The target is a putative acetyltransferase from Actinomycetes.

Target sequence: MDLELIAVTAEDRLVLANLMQLYLHDFSELEATELTELSAQGTFDYPWLDSYFTRPTREAYLIRVGGRLAGFALARCDIEGDEGAWNLSEFFVARGHRRRGVAAAAARLLFQRHPGTWTLSYLHHNGPAARLWPALAAEVAGGAVHRVEQHPPAVSAAKSRLRFKVPADSADSVDSADCADSAAGSQTSSSSAASQNGSTPRVPKPPKPMRIHRAQ

Starting minibinder sequence: MENVTEETFDEIFEEYEDEVEFVVEEADNGLLLLAYQVDVPKEDEDGNPLTQRYSVYPPVPKSYFDDFSEEEEEERLNELLFEFYEEERQ

Every structure and effect described here is a computed prediction, and none has been confirmed by experiment.

The first variant changes the binder's phenylalanine 22 to tyrosine and tyrosine 57 to serine. Phe22 rests against target Met210, while Tyr57 touches target Val145 and Arg147. Basically, the pair moves predicted binding neither way. Both new residues make backbone hydrogen bonds, Tyr22 to target Arg211 and Ser57 to Val145, so the lost side-chain contacts may be dispensable.

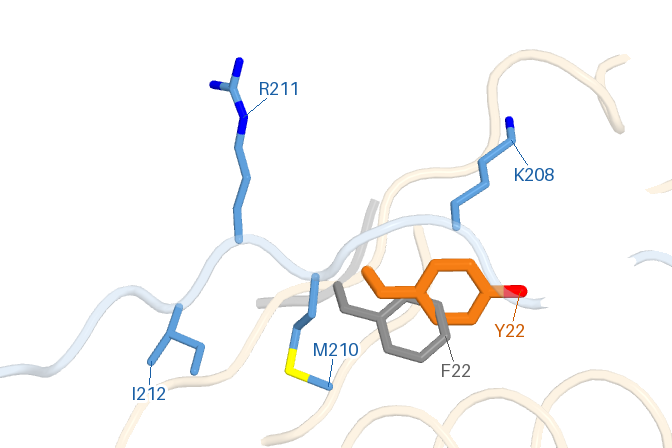
Phenylalanine 22 to tyrosine near target Met210 and Arg211, with the old side chain gray, the new one orange and target residues blue. Throughout, dashed lines are the polar contacts of just the one model drawn; a bond that most other predictions lack is treated as absent in the text.

Next come asparagine 3 to histidine and leucine 34 to lysine. Binder Asn3 hydrogen-bonds to target Glu80, Asp82 and Arg163, whereas Leu34 has no stable contact. According to the model, binding decreases sharply. The variant cannot be placed reliably. A ring may disrupt the polar network, or lysine may destabilize its own strand.

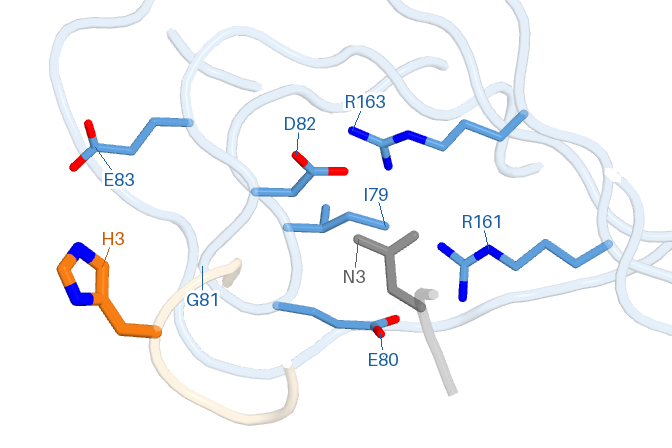
Asparagine 3 to histidine, overlaid on the parent's pose, near target Glu80, Asp82 and Arg163.

Glutamate 17 to proline is paired with arginine 89 to asparagine. Binder Glu17 grazes target Lys205, and Arg89 sits near the like-charged target Arg202. Predicted affinity stays level with the parent, the best design so far. Neither replacement holds a contact, suggesting that these peripheral charges matter little.

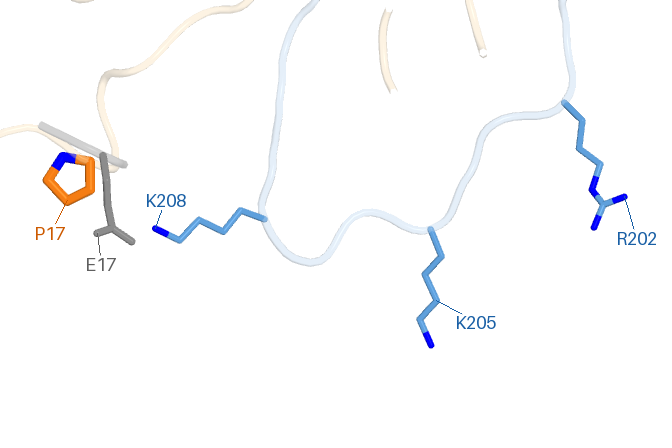
Glutamate 17 to proline near target Arg202 and Lys205.

Valine 4 to tyrosine comes with tyrosine 57 to phenylalanine. Binder Val4 touches target Val148, and Tyr57 hydrogen-bonds to target Arg147. Relative to the parent, computed binding is essentially unchanged. Tyr4 gains hydrogen bonds to the backbone of target His146, Arg161 and Arg163, while Phe57 keeps its packing but loses the Arg147 bond. Gains and losses may cancel.

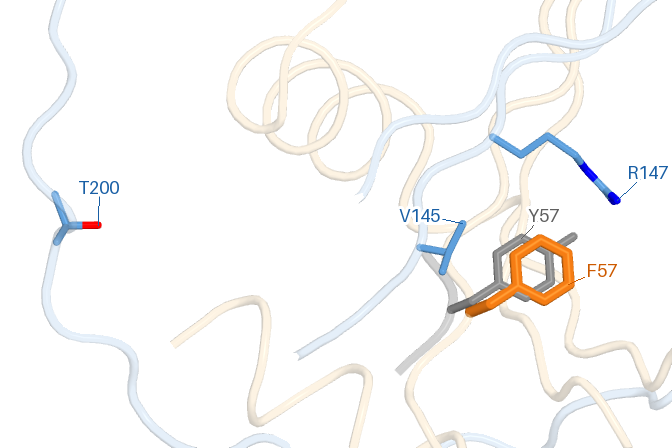
Tyrosine 57 to phenylalanine beside target Val145 and Arg147.

Another variant combines arginine 53 to aspartate and arginine 89 to aspartate. Binder Arg53 lies against target Glu149, their backbones hydrogen-bonded, and Arg89 is near target Arg202. For predicted binding, the pair is highly detrimental. No dependable pose emerges. Since position 89 tolerated asparagine, suspicion falls on Asp53, which could repel Glu149 and is poorly suited to a strand.

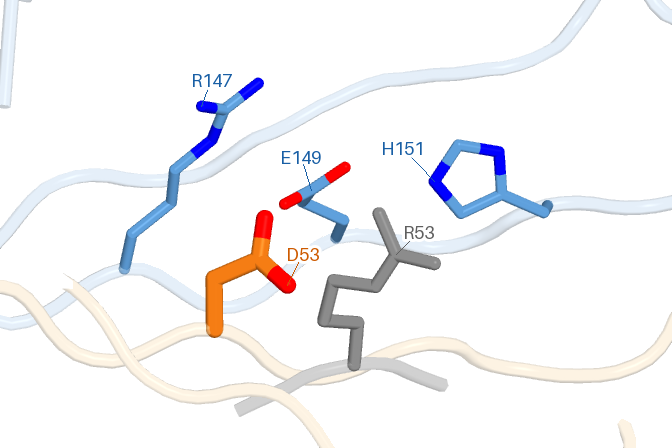
Arginine 53 to aspartate, overlaid on the parent's pose, near target Glu149.

Glutamate 17 to proline returns, now with phenylalanine 82 to tyrosine. Both original binder residues reach target Lys205, and Phe82 also meets Pro207. One would expect this variant to bind about as tightly as the parent. Pro17 again holds no contact, while Tyr82 lies against target Pro206 and Pro207, apparently an even exchange of aromatic packing.

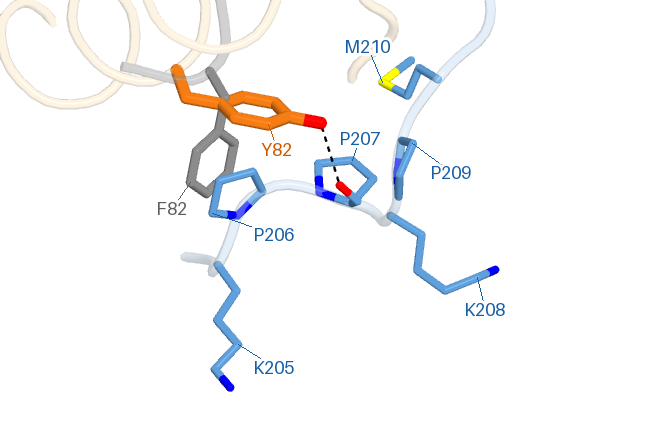
Phenylalanine 82 to tyrosine beside target Lys205, Pro206 and Pro207.

Leucine 31 to alanine is tried with leucine 32 to tyrosine. Binder Leu31 contacts target Ala138, and Leu32 brushes target Arg214. Basically, modelled binding stays put. Ala31 loses its contact and Tyr32 still only brushes Arg214, so neither site seems to bear much load.

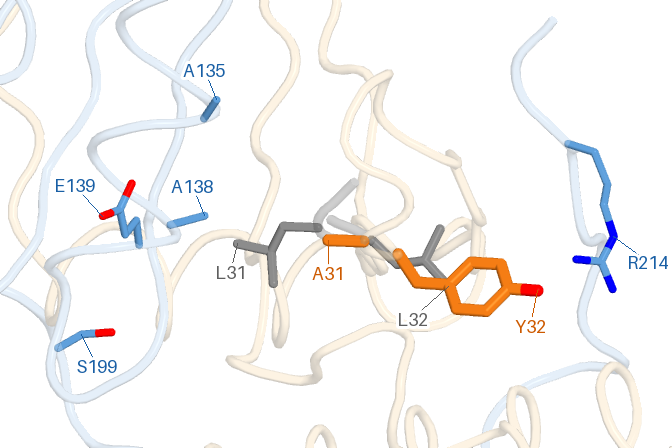
Leucine 31 to alanine and leucine 32 to tyrosine near target Ala138 and Arg214.

The next mutations are glutamate 25 to histidine and glutamate 88 to tryptophan. Binder Glu25 skims target Arg147, and Glu88 has no lasting contact. According to the model, binding is largely unaffected. His25 touches target Ala215, but Trp88 finds no partner, which probably leaves its large ring unused.

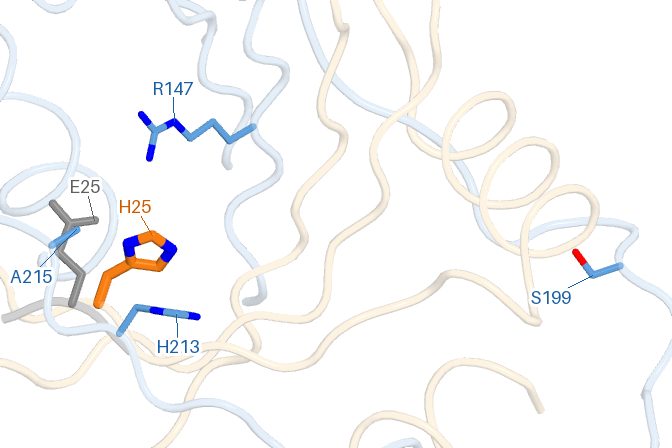
Glutamate 25 to histidine near target Arg147 and Ala215.

Leucine 32 to phenylalanine accompanies phenylalanine 82 to tryptophan. Binder Leu32 brushes target Arg214, while Phe82 contacts target Lys205 and Pro207. Predicted affinity rises, and this variant becomes the parent. Phe32 remains marginal, but Trp82 spreads along the target from Pro204 to Pro207. Broad aromatic faces suit proline rings, making tryptophan the likelier contributor, though the mutations are not tested separately.

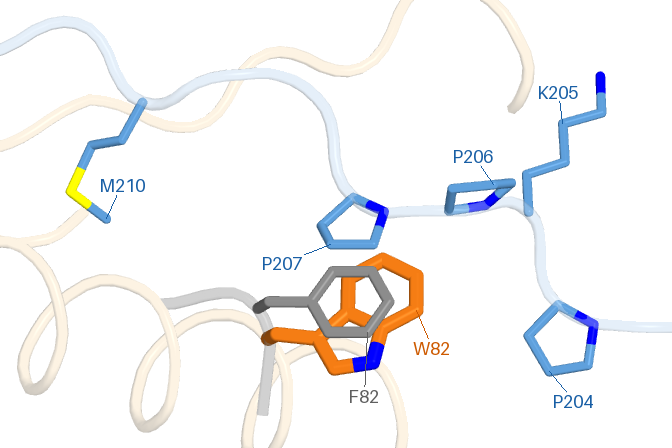
Phenylalanine 82 to tryptophan beside target Pro204, Lys205, Pro206 and Pro207.

Phenylalanine 22 to arginine is combined with leucine 31 to phenylalanine. In this parent, binder Phe22 touches target Met210, and Leu31 touches target Glu139. Computed binding deteriorates. Arg22 keeps only a backbone bond to target Arg211, and Phe31 loses contact. Similar losses were tolerated earlier, so the cause may be positive charge beside a basic target segment, or excess bulk at position 31.

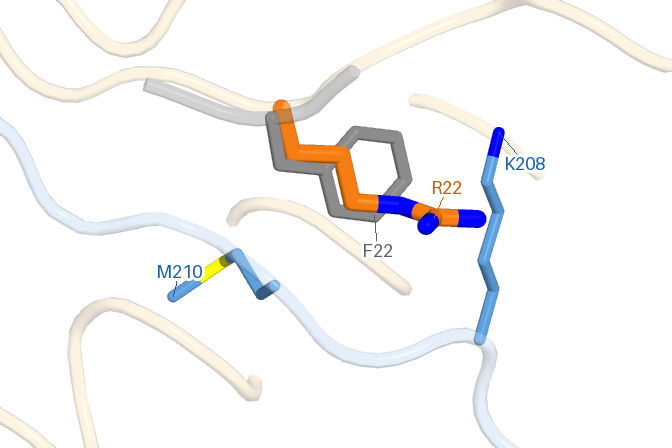
Phenylalanine 22 to arginine, with the parent overlaid on the new pose, near target Lys208 and Met210.

Serine 55 to tyrosine comes with tryptophan 82 to lysine. Binder Ser55 makes a backbone bond to target Arg147, and Trp82 covers the target's proline-rich loop. For predicted binding, the combination is detrimental. The binder shifts, and although Tyr55 adds packing and a hydrogen bond to Arg147, Lys82 holds no contact. Losing the aromatic face plausibly outweighs that gain.

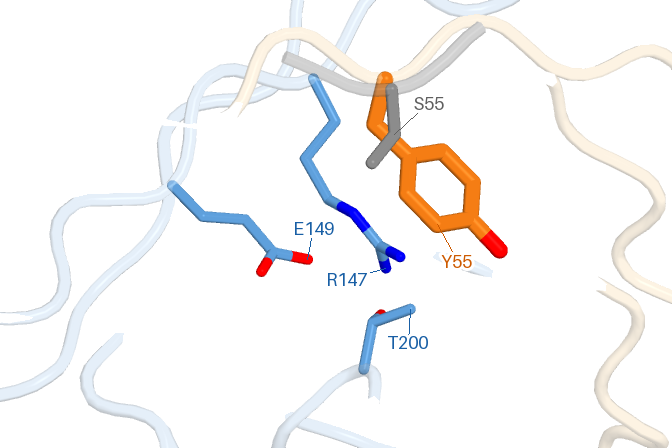
Serine 55 to tyrosine near target Arg147 and Glu149.

Serine 55 to valine is paired with tyrosine 64 to aspartate. Binder Ser55 offers target Arg147 only its backbone, and Tyr64 has no stable contact. One would expect this variant to bind more tightly than the parent, which it replaces. Val55 keeps the backbone bond and nestles against target Arg147 and Glu149, while binder Tyr57 gains contact with target Pro134. Valine favors strands and may firm up the pairing, although Asp64 could help without touching the target.

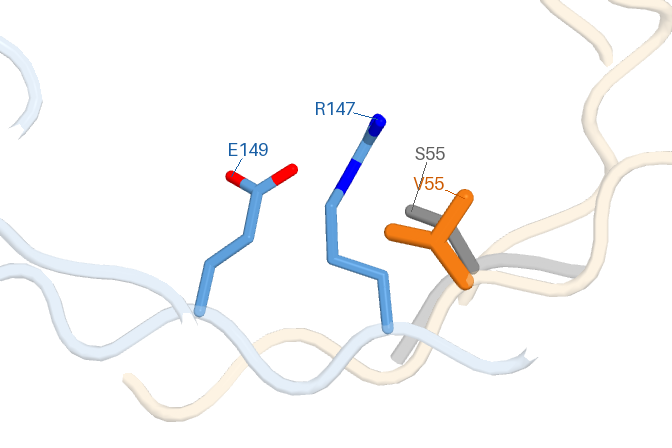
Serine 55 to valine beside target Arg147 and Glu149.

Next are lysine 42 to glutamate and phenylalanine 68 to tyrosine, at binder positions without steady target contacts. Basically, the pair pushes predicted binding far downward. Neither new residue engages the target, yet the pose moves and binder Tyr57 leaves target Pro134. Direct contacts do not explain this, and the binder's own fold may be affected.

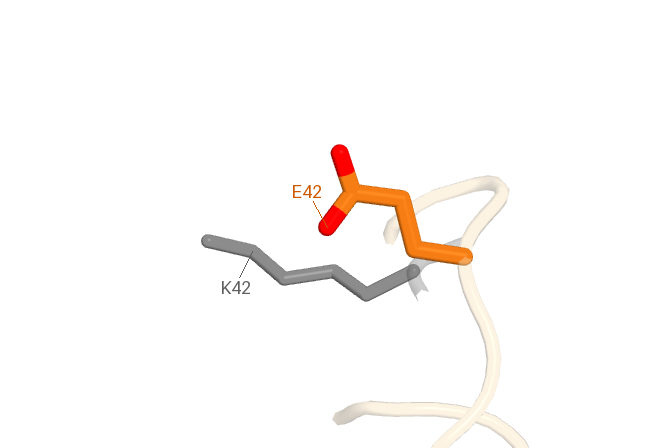
Lysine 42 to glutamate, with the parent overlaid on the new pose and no target residue close enough to draw.

Threonine 51 to asparagine joins tryptophan 82 to methionine. Binder Thr51 makes a backbone bond to target His151, while Trp82 only grazes target Lys205 in this parent. According to the model, binding decreases. Asn51 keeps the bond and Met82 touches target Pro207, so the contacts reveal little. Asparagine's lower strand preference or the missing aromatic ring could be responsible.

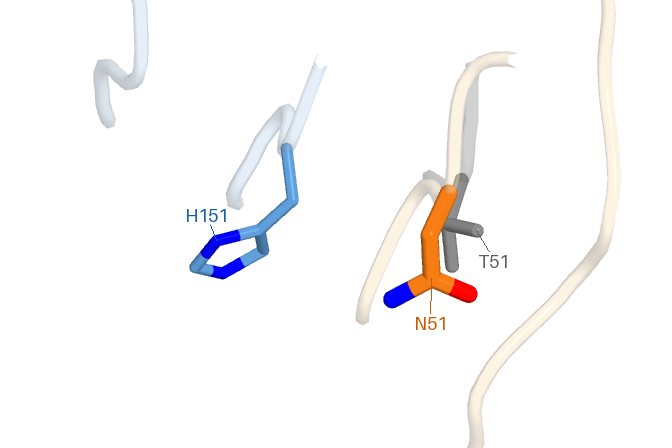
Threonine 51 to asparagine beside target His151.

Tyrosine 54 to glutamate is tried with asparagine 78 to tyrosine. Binder Tyr54 rests on target Val148, and Asn78 on target Met210. Predicted affinity falls relative to the parent. Both contacts survive, and Tyr78 adds a hydrogen bond to the backbone of target Lys208. A charged glutamate is probably a poorer partner for the hydrophobic Val148.

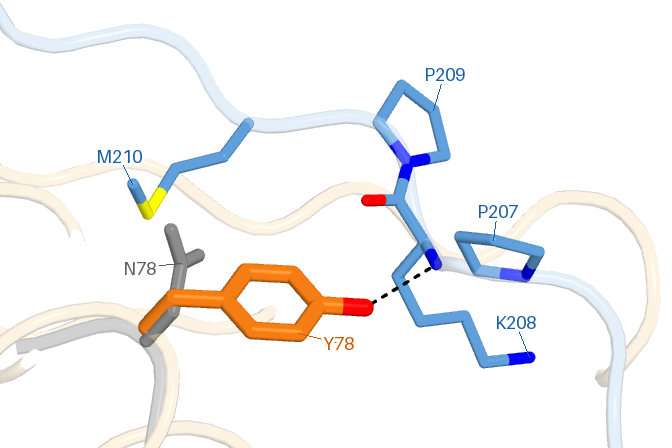
Asparagine 78 to tyrosine near target Lys208 and Met210.

Another variant carries glutamate 25 to arginine and leucine 31 to valine. Binder Glu25 now forms a salt bridge with target Arg147, and Leu31 contacts target Ala138 and Glu139. Computed binding deteriorates. Arg25 merely skims target His213, and Val31 scarcely reaches Ala138. Histidine at 25 and alanine at 31 were tolerated in an earlier parent, so reversing the charge near Arg147 is the likelier cause.

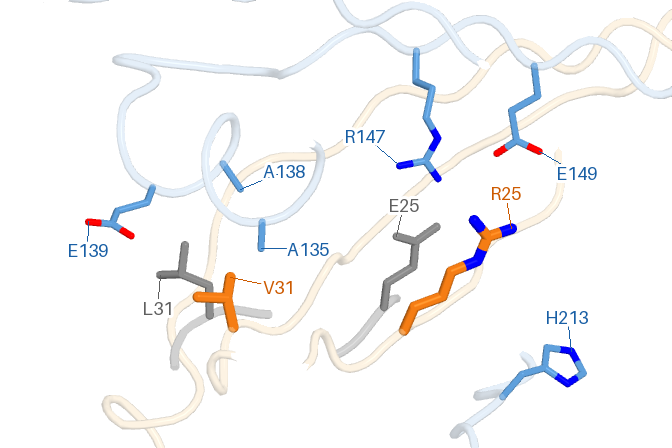
Glutamate 25 to arginine and leucine 31 to valine near target Ala138, Glu139, Arg147 and His213.

Phenylalanine 9 to leucine accompanies alanine 27 to arginine. Binder Phe9 spans target His146, Arg147 and Val148, while Ala27 lightly touches target Ala135. For predicted binding, the pair is strongly detrimental. Leu9 reaches only His146, Arg27 brushes target Pro134, and binder Asn29 loses its packing against Ala135. Reduced coverage of the target strand and crowding near its helix may both contribute.

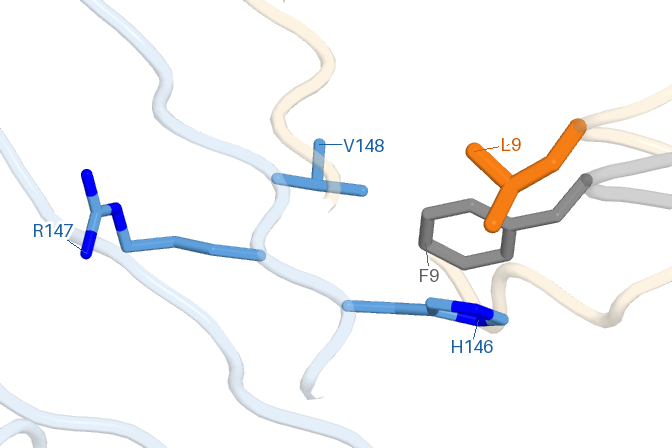
Phenylalanine 9 to leucine beside target His146, Arg147 and Val148.

Valine 23 to leucine is combined with arginine 53 to tyrosine. Binder Val23 contacts target His213, and Arg53 has both a backbone bond and a salt bridge to target Glu149. One would expect this variant to bind much more weakly than the parent. The pose shifts, with Leu23 moving to target Arg211 and Tyr53 to target Val148. Losing both links to Glu149 probably loosens the strand pairing, though Leu23 may share the blame.

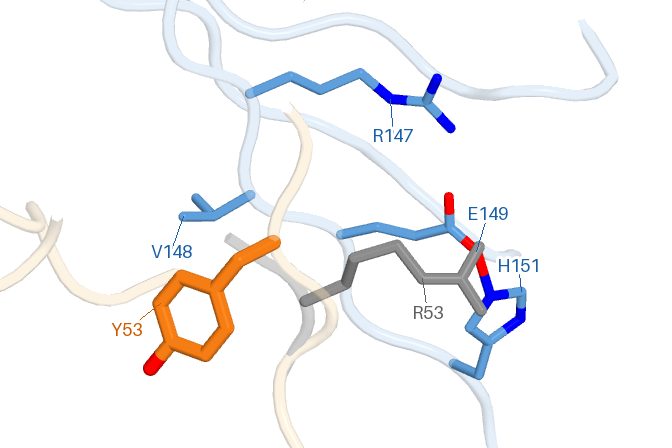
Arginine 53 to tyrosine near target Val148 and Glu149.

The best design overall carries leucine 32 to phenylalanine, serine 55 to valine, tyrosine 64 to aspartate and phenylalanine 82 to tryptophan. It is predicted to bind far better than the starting design, with a confidently modelled interface.

Final sequence: MENVTEETFDEIFEEYEDEVEFVVEEADNGLFLLAYQVDVPKEDEDGNPLTQRYVVYPPVPKSDFDDFSEEEEEERLNELLWEFYEEERQ

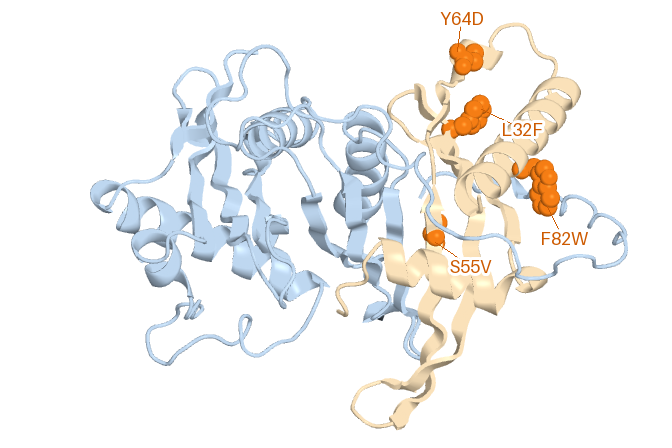
The final complex, with the target pale blue, the binder pale orange and side chains that differ from the start as orange spheres.

The predictions favor a binder whose residues 51 to 57 pair with the target strand from Val145 to His151, supported by a second pairing from binder Val24 to target Arg211 and His213. They favor strand-forming binder residues at 51 and 55, such as threonine and valine, arginine at 53 opposite target Glu149, and aromatics at 9 and 54 against target Val148. Binder Asn3 supplies polar contacts to target Asp82 and Arg163, and Glu25 complements target Arg147. An aromatic at binder position 82 is also preferred, although its contact with the proline-rich loop fades in the final model.

Because the mutations come in pairs, these assignments remain inferences. The predictions argue against giving up the binder's Arg53, adding positive charge at 22, 25 or 82, shrinking Phe9, crowding position 27, or assuming that residues away from the interface can be changed freely.